# Reading a nanobody interface on a TraR/DksA family regulator

The starting design is a nanobody modelled with all three CDRs against a largely helical face of its target, a TraR/DksA family transcriptional regulator from Oceanospirillaceae.

Target sequence: MDREQLERCHEALIKLKQELSEEIASLEQSARPVQLDQQAVGRVSRGDAMQQQSMALANLEQCRQRMQEVMHAEQRFSEAEYGYCEHCDSVISLPRLLARPESRFCLSCQSAVERTQ

Starting nanobody: QVQLVESGGGLVQAGGSLRLSCAASGYTDSIYAYGWFRQAPGKEREGVAAMAILGGLPLYADSVKGRFTISRDKGKNTVYLQMDSLKPEDTATYYCAAQSIGKRGGQYDHWGQGTQVTVSS

Modelled complex:
Amino acid sequence: MDREQLERCHEALIKLKQELSEEIASLEQSARPVQLDQQAVGRVSRGDAMQQQSMALANLEQCRQRMQEVMHAEQRFSEAEYGYCEHCDSVISLPRLLARPESRFCLSCQSAVERTQ
Amino acid sequence: QVQLVESGGGLVQAGGSLRLSCAASGYTDSIYAYGWFRQAPGKEREGVAAMAILGGLPLYADSVKGRFTISRDKGKNTVYLQMDSLKPEDTATYYCAAQSIGKRGGQYDHWGQGTQVTVSS
């Protein structure tokens, strides 16, 4: 990749990092424990609140996992290793990196990793 | 086509501080990262600190963490090494180096002439 291409990928990564940070903060608020209040909350309303909390916790975990991949990509930038597949060492395509700047693997290696999980 | 010139070396007492500068000139838009290396007599050259121009945290050798700080002045194409709490074992020739875009980590292809740092006990 040339300097312009590296800058585009880095900008995409920073944008993703900010979007994830904002989403995590929102989900953390939605994932707060449901307060038990015998006077204010009906049984159906409390059940709905607990279901919303459970969904927020699951989404929060997914966002935190993706944030870890973003932080890993930042480290790869600092090491001059960004844009190389961590399995086969081939160059990851620019369209793939622009769409998913946190990518660790080329498309074929990513498919293979997903099959073994 | 990229030139690197170090300055700021000298003699300092143990516990003292020194700031090294590296002025980059020429085709500096081709640079991905800057590094500081050192070589003491009879020893192999070792990496001290590094930073990429596109974000990320600086990297440091374990022997200098918490004592040395790498920084960059984008407007002047200048890289610095602030060296605090100096020890006699920090005595070495210090080299500024640059890694071009397209090289992998650890492949520094531009080097300065070096500047001597001597830390007396």

Numbering is sequential along each chain, with no antibody scheme. All structures and binding changes here come from computation, with nothing measured in the lab.

In CDR1, Asp29 forms a salt bridge with target Arg3, and Tyr32 rests against target Leu6 and Ala80. In CDR2, Ala52 meets target Ser78, while Leu54 sits between two target helices. In CDR3, Ile101 covers target Asp2, Arg3 and Leu6, and Arg104 reaches the acidic loop residues Glu81 and Asp89. Every mutation below is in the nanobody.

## Leucine 54 to phenylalanine

Leu54 lies against target Leu6, Glu7, His10 and Phe77. Here's what phenylalanine does: it raises predicted affinity, making this mutant the best design so far.

Phe54 keeps those neighbours and adds a backbone hydrogen bond to His10, although the Asp29 salt bridge and Ala52 contact disappear. The larger ring probably fills this partly aromatic site more completely.

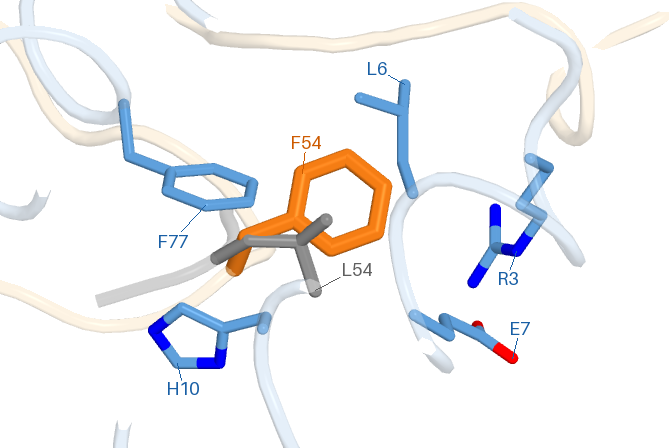
Leucine 54 to phenylalanine beside target Leu6, His10 and Phe77, with the old side chain gray, the new one orange and target residues blue. Each close-up shows one of several predicted models, with close polar atoms joined by dashes; the text counts only contacts that most of the models share.

## Tyrosine 32 to aspartate

Tyr32 contacts target Leu6 and Ala80 and hydrogen-bonds to the Phe77 backbone. Introducing aspartate lowers predicted affinity, so tyrosine stays.

Asp32 only grazes Ala80. The Asp29 salt bridge and Ala52 contact return, but a short, charged side chain seems a poor replacement for a ring covering nonpolar surface.

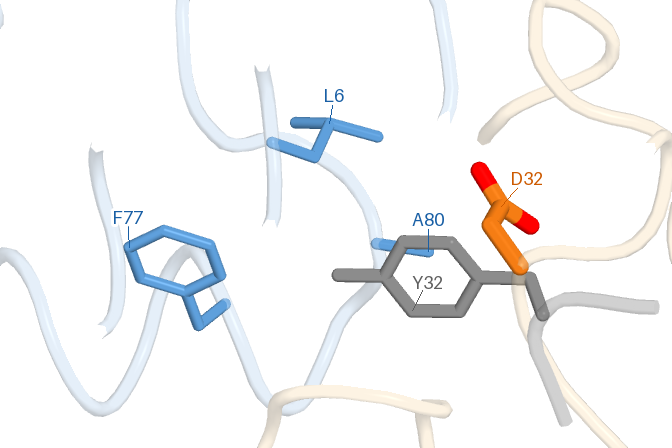
Tyrosine 32 to aspartate, with target Leu6, Phe77 and Ala80.

## Phenylalanine 54 to tyrosine, arginine 104 to phenylalanine

Phe54 occupies the site between the helices. Arg104 forms salt bridges with target Glu81 and Asp89 and leans on Tyr84. Relative to the best design so far, this pair makes the predicted interaction far weaker and is dropped.

The mutant has no reliable placement on the target. Burying a hydroxyl or losing the salt bridges could each be responsible.

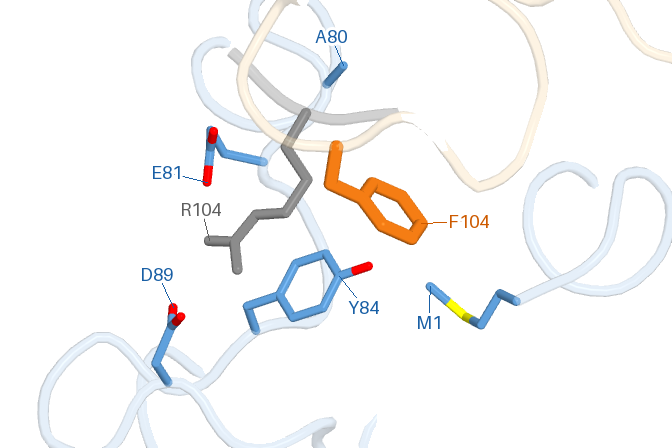
Arginine 104 to phenylalanine, laid onto the earlier design's pose, with target Glu81, Tyr84 and Asp89.

## Leucine 57 to histidine

Leu57, in CDR2, has no consistent target contact. Histidine here leaves predicted affinity about the same, and the mutation is not kept.

His57 makes a backbone hydrogen bond to target Ser78, apparently too little to matter by itself.

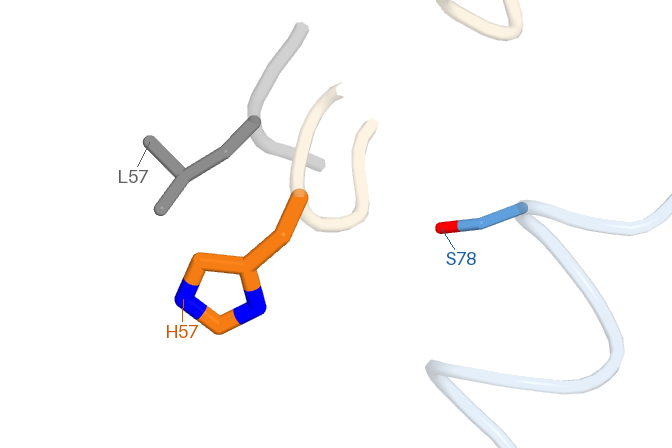
Leucine 57 to histidine, with target Ser78.

## Isoleucine 31 to tryptophan, phenylalanine 54 to threonine

Ile31, in CDR1, just brushes target Arg3, while Phe54 nestles against Leu6, Glu7, His10 and Phe77. Introducing both mutations sharply lowers predicted affinity, and neither is kept.

No dependable bound structure emerges. Threonine may underfill its site, or tryptophan may crowd CDR1; this mutant cannot separate the two.

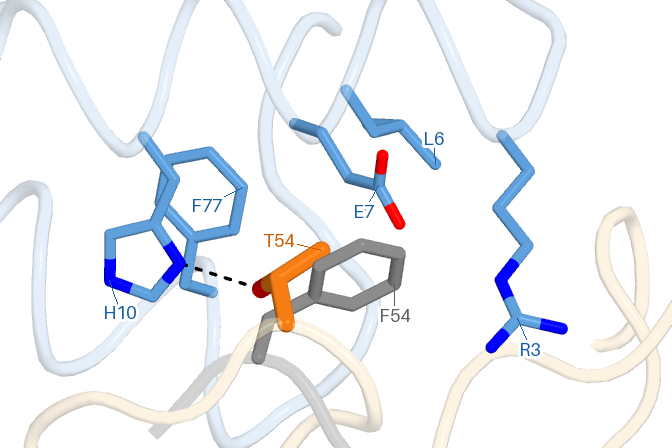
Phenylalanine 54 to threonine, with target Leu6, His10 and Phe77.

## Tyrosine 32 to tryptophan, arginine 104 to glutamine

Tyr32 covers target Leu6 and Ala80, and Arg104 pairs with Glu81 and Asp89. Against the best design so far, the modelled interaction becomes far weaker, so both original residues stay.

The binding geometry is uncertain. Tryptophan adds bulk and lacks tyrosine's hydroxyl, while glutamine cannot form salt bridges. Either could hurt.

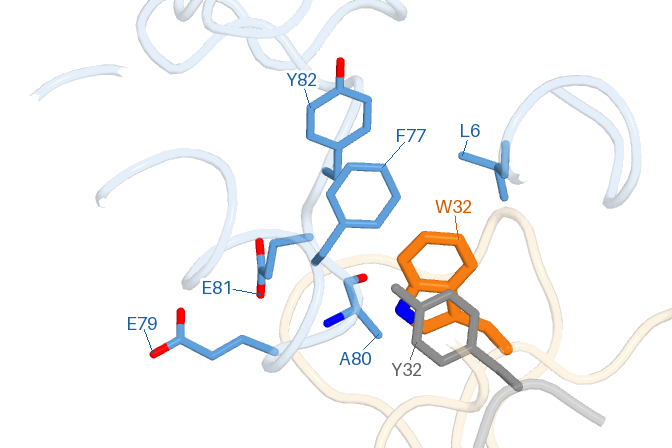
Tyrosine 32 to tryptophan, with target Leu6, Phe77 and Ala80.

## Glycine 56 to phenylalanine, leucine 57 to histidine

Gly56 only skims target Ser78, and Leu57 has no steady partner. Here's what the pair does: it raises predicted affinity, and both mutations join Phe54 in the best design so far.

Phe56 spreads across target His10, Leu13, Ile14, Glu74 and Phe77, with a backbone hydrogen bond to Ser78. His57 contacts and hydrogen-bonds to Gln75 and Ser78. Nearby, Ala52 regains Ser78 and Leu59 meets Glu79. Since histidine alone made little difference, the ring covering a largely hydrophobic patch probably drives the gain, though the two may cooperate.

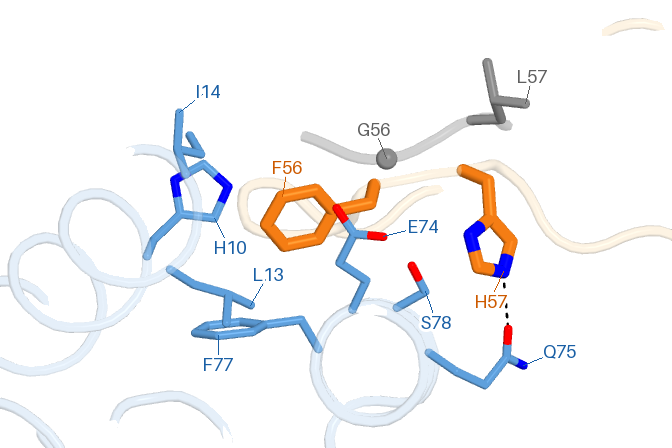
Glycine 56 to phenylalanine and leucine 57 to histidine, with target His10, Leu13, Ile14, Gln75, Phe77 and Ser78.

## Phenylalanine 54 to threonine

Phe54 now reaches target Arg3 as well as Leu6, Glu7, His10 and Phe77. Introducing threonine alone greatly lowers predicted affinity, so phenylalanine stays.

The nanobody has no well-defined position on the target. This time the loss belongs to position 54, where a small, polar side chain probably leaves too much space unfilled.

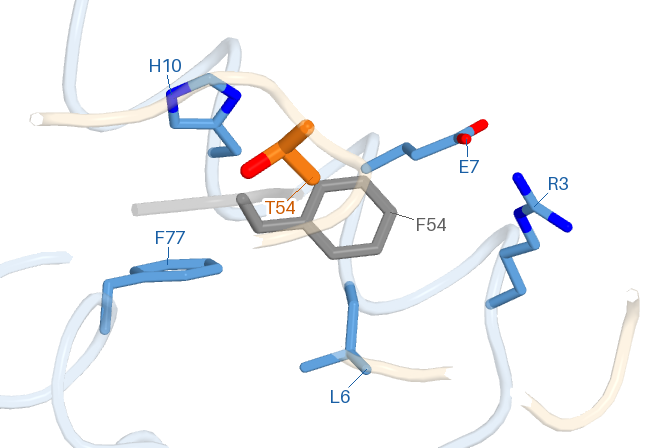
Phenylalanine 54 to threonine, with target Arg3, Leu6, Glu7, His10 and Phe77.

## Phenylalanine 56 to serine

Phe56 covers the target patch around Leu13, Ile14 and Phe77. Relative to the best design so far, serine makes the predicted interaction weaker and is discarded.

Ser56 offers only a hydrogen bond to Ser78. Phe54 loses its Arg3 contact and His10 hydrogen bond, and His57 its hydrogen bond to Gln75, suggesting that the ring also steadies its neighbours.

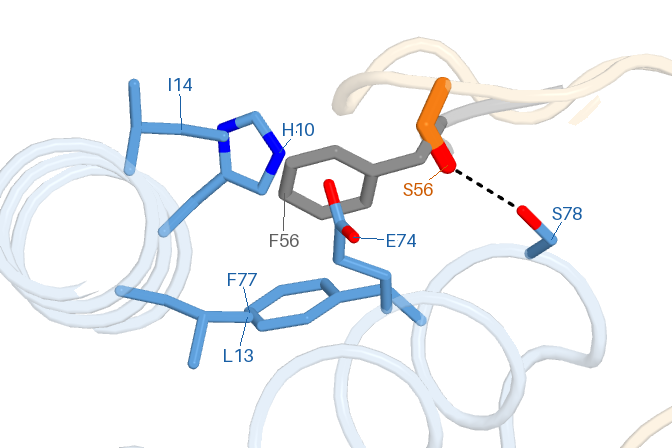
Phenylalanine 56 to serine, with target Leu13, Ile14, Phe77 and Ser78.

## Arginine 104 to tryptophan

Arg104 rests on target Tyr84 and bridges Glu81 and Asp89, despite the like charge of Arg76 nearby. Tryptophan here causes a large drop in predicted affinity, so arginine stays.

No convincing complex forms in the model. A ring might suit Tyr84, but it cannot balance the acidic residues. Lost charge could also explain the earlier phenylalanine and glutamine results.

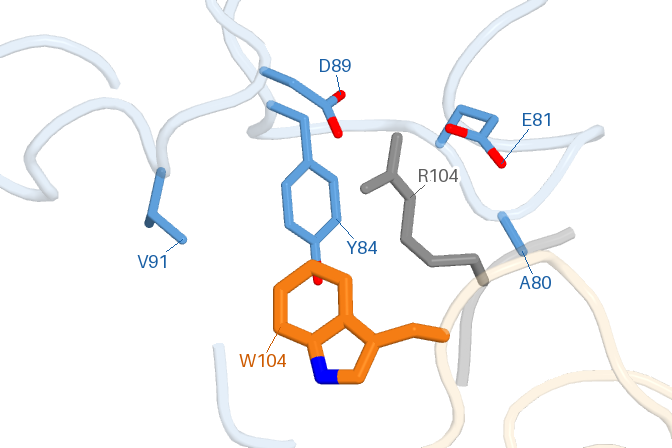
Arginine 104 to tryptophan, laid onto the earlier design's pose, with target Glu81, Tyr84 and Asp89.

## Glycine 55 to asparagine, arginine 104 to glycine

Gly55 lightly touches target His10, Phe77 and Ser78, while Arg104 holds Glu81 and Asp89. Introducing these mutations lowers predicted affinity steeply, and both are dropped.

The placement is again unreliable. Removing arginine's charge is a plausible cause, which leaves asparagine's own effect unknown.

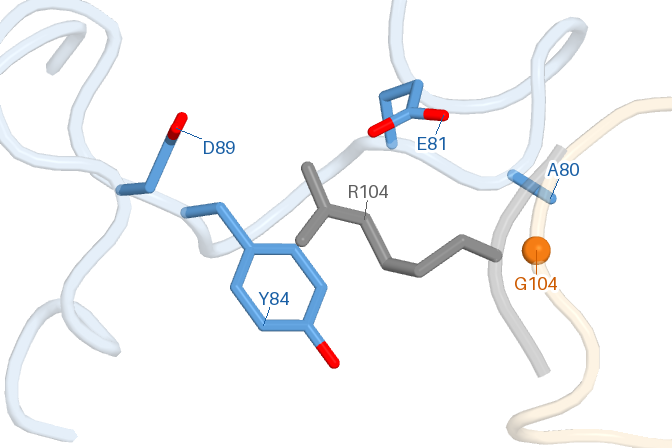
Arginine 104 to glycine, with target Glu81, Tyr84 and Asp89.

## Glycine 55 to arginine, phenylalanine 56 to methionine

Gly55 sits at the edge of the target's His10 and Phe77, and Phe56 extends from those residues to Leu13, Ile14 and Glu74. The predicted interaction is weaker than for the best design so far, which stands.

Arg55 reaches Ile14, and Met56 contacts His10, Phe77 and Ser78, but neither covers Leu13. Phe54 also loses its His10 hydrogen bond. Reduced coverage or the loss of glycine's flexibility could be responsible.

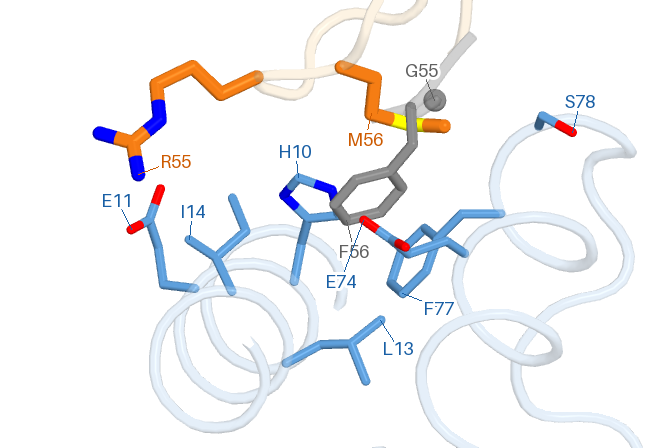
Glycine 55 to arginine and phenylalanine 56 to methionine, with target His10, Leu13, Ile14 and Phe77.

## Phenylalanine 56 to leucine

Phe56 spans both target helices, from Leu13 and Ile14 to Glu74 and Phe77. Here's what leucine does: it lowers predicted affinity and is not kept.

Leu56 makes only glancing contact with Ile14, Lys17, Glu74 and Ser78, and His57 loses Gln75. Hydrophobicity alone seems insufficient without the ring's breadth and flat shape.

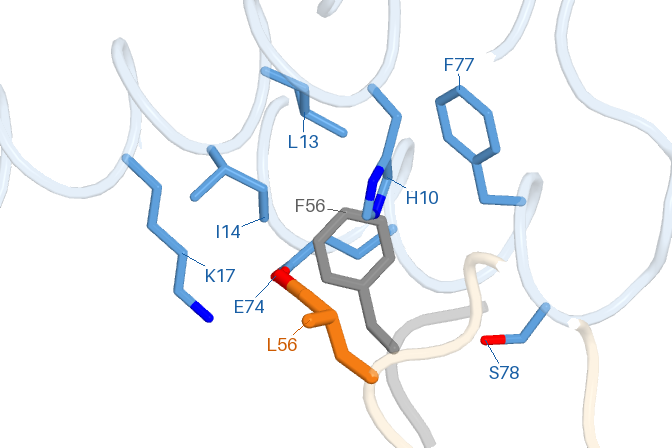
Phenylalanine 56 to leucine, with target Ile14, Lys17, Glu74, Phe77 and Ser78.

## Phenylalanine 56 to lysine

Alongside its nonpolar partners, Phe56 touches target Glu74. Introducing lysine lowers predicted affinity by a wide margin, so Phe56 remains.

Lys56 forms no salt bridge with Glu74 and merely grazes Ser78, while Phe54 and His57 each lose a hydrogen bond. A charge probably fits badly on this greasy patch, especially near target Lys17.

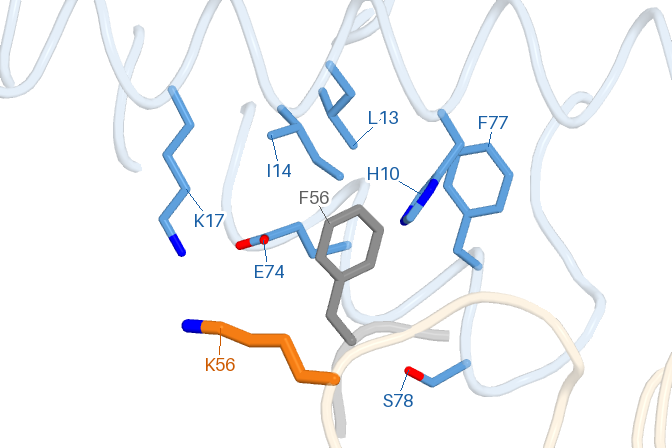
Phenylalanine 56 to lysine, with target Leu13, Ile14, Lys17, Glu74 and Ser78.

## Phenylalanine 54 to valine, glycine 102 to serine

Phe54 stretches from target Arg3 to Phe77, while Gly102, in CDR3, brushes Tyr84. Relative to the best design so far, the predicted interaction is far weaker, and the pair is discarded.

Val54 still meets Leu6, Glu7, His10 and Phe77 but misses Arg3, and the His10 backbone hydrogen bond shifts to Gly55. Ser102 has no lasting contact. Valine may be too small, like threonine, though serine could also disturb CDR3.

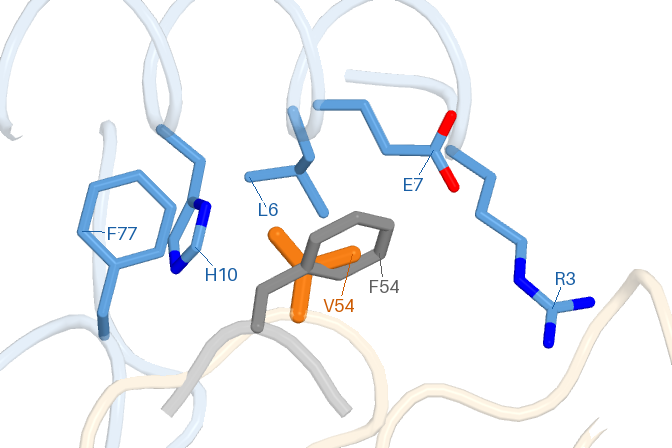
Phenylalanine 54 to valine, with target Arg3, Leu6, Glu7, His10 and Phe77.

## Lysine 103 to leucine

Lys103, in CDR3, has only a faint contact with target Ala80. Leucine here raises predicted affinity and is kept.

Leu103 touches Ala80 just as lightly, so its contacts do not explain the gain.

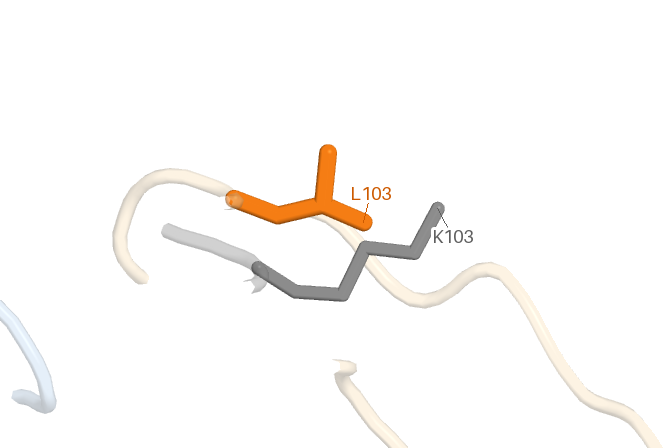
Lysine 103 to leucine, with no target residue close enough to be drawn.

## The resulting design and what the target wants

The overall best design carries Phe54, Phe56, His57 and Leu103. It has a confidently modelled interface and is predicted to bind far better than the start.

Final nanobody: QVQLVESGGGLVQAGGSLRLSCAASGYTDSIYAYGWFRQAPGKEREGVAAMAIFGFHPLYADSVKGRFTISRDKGKNTVYLQMDSLKPEDTATYYCAAQSIGLRGGQYDHWGQGTQVTVSS

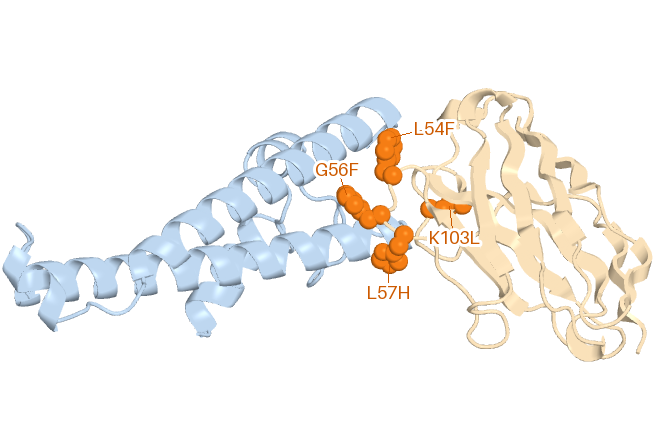
The whole final complex, target pale blue and nanobody pale orange, with side chains that differ from the start as orange spheres.

The predictions favor phenylalanines at nanobody positions 54 and 56, one against target Leu6, His10 and Phe77, the other extending over Leu13 and Ile14. They also favor arginine at 104, facing target Glu81 and Asp89, and tyrosine at 32, covering Leu6 and Ala80.

His57 adds polar contacts with target Gln75 and Ser78 when Phe56 is present, and leucine is preferred to lysine at 103 for unclear reasons. Ile101 contacts the target's N-terminal end in both the starting and final designs but is untested.

The changes to avoid, on these predictions, are small polar residues at 54 or 56, leucine or lysine at 56, and aspartate at 32. Every mutant that gives up Arg104 also fares much worse, although only tryptophan is tested there alone.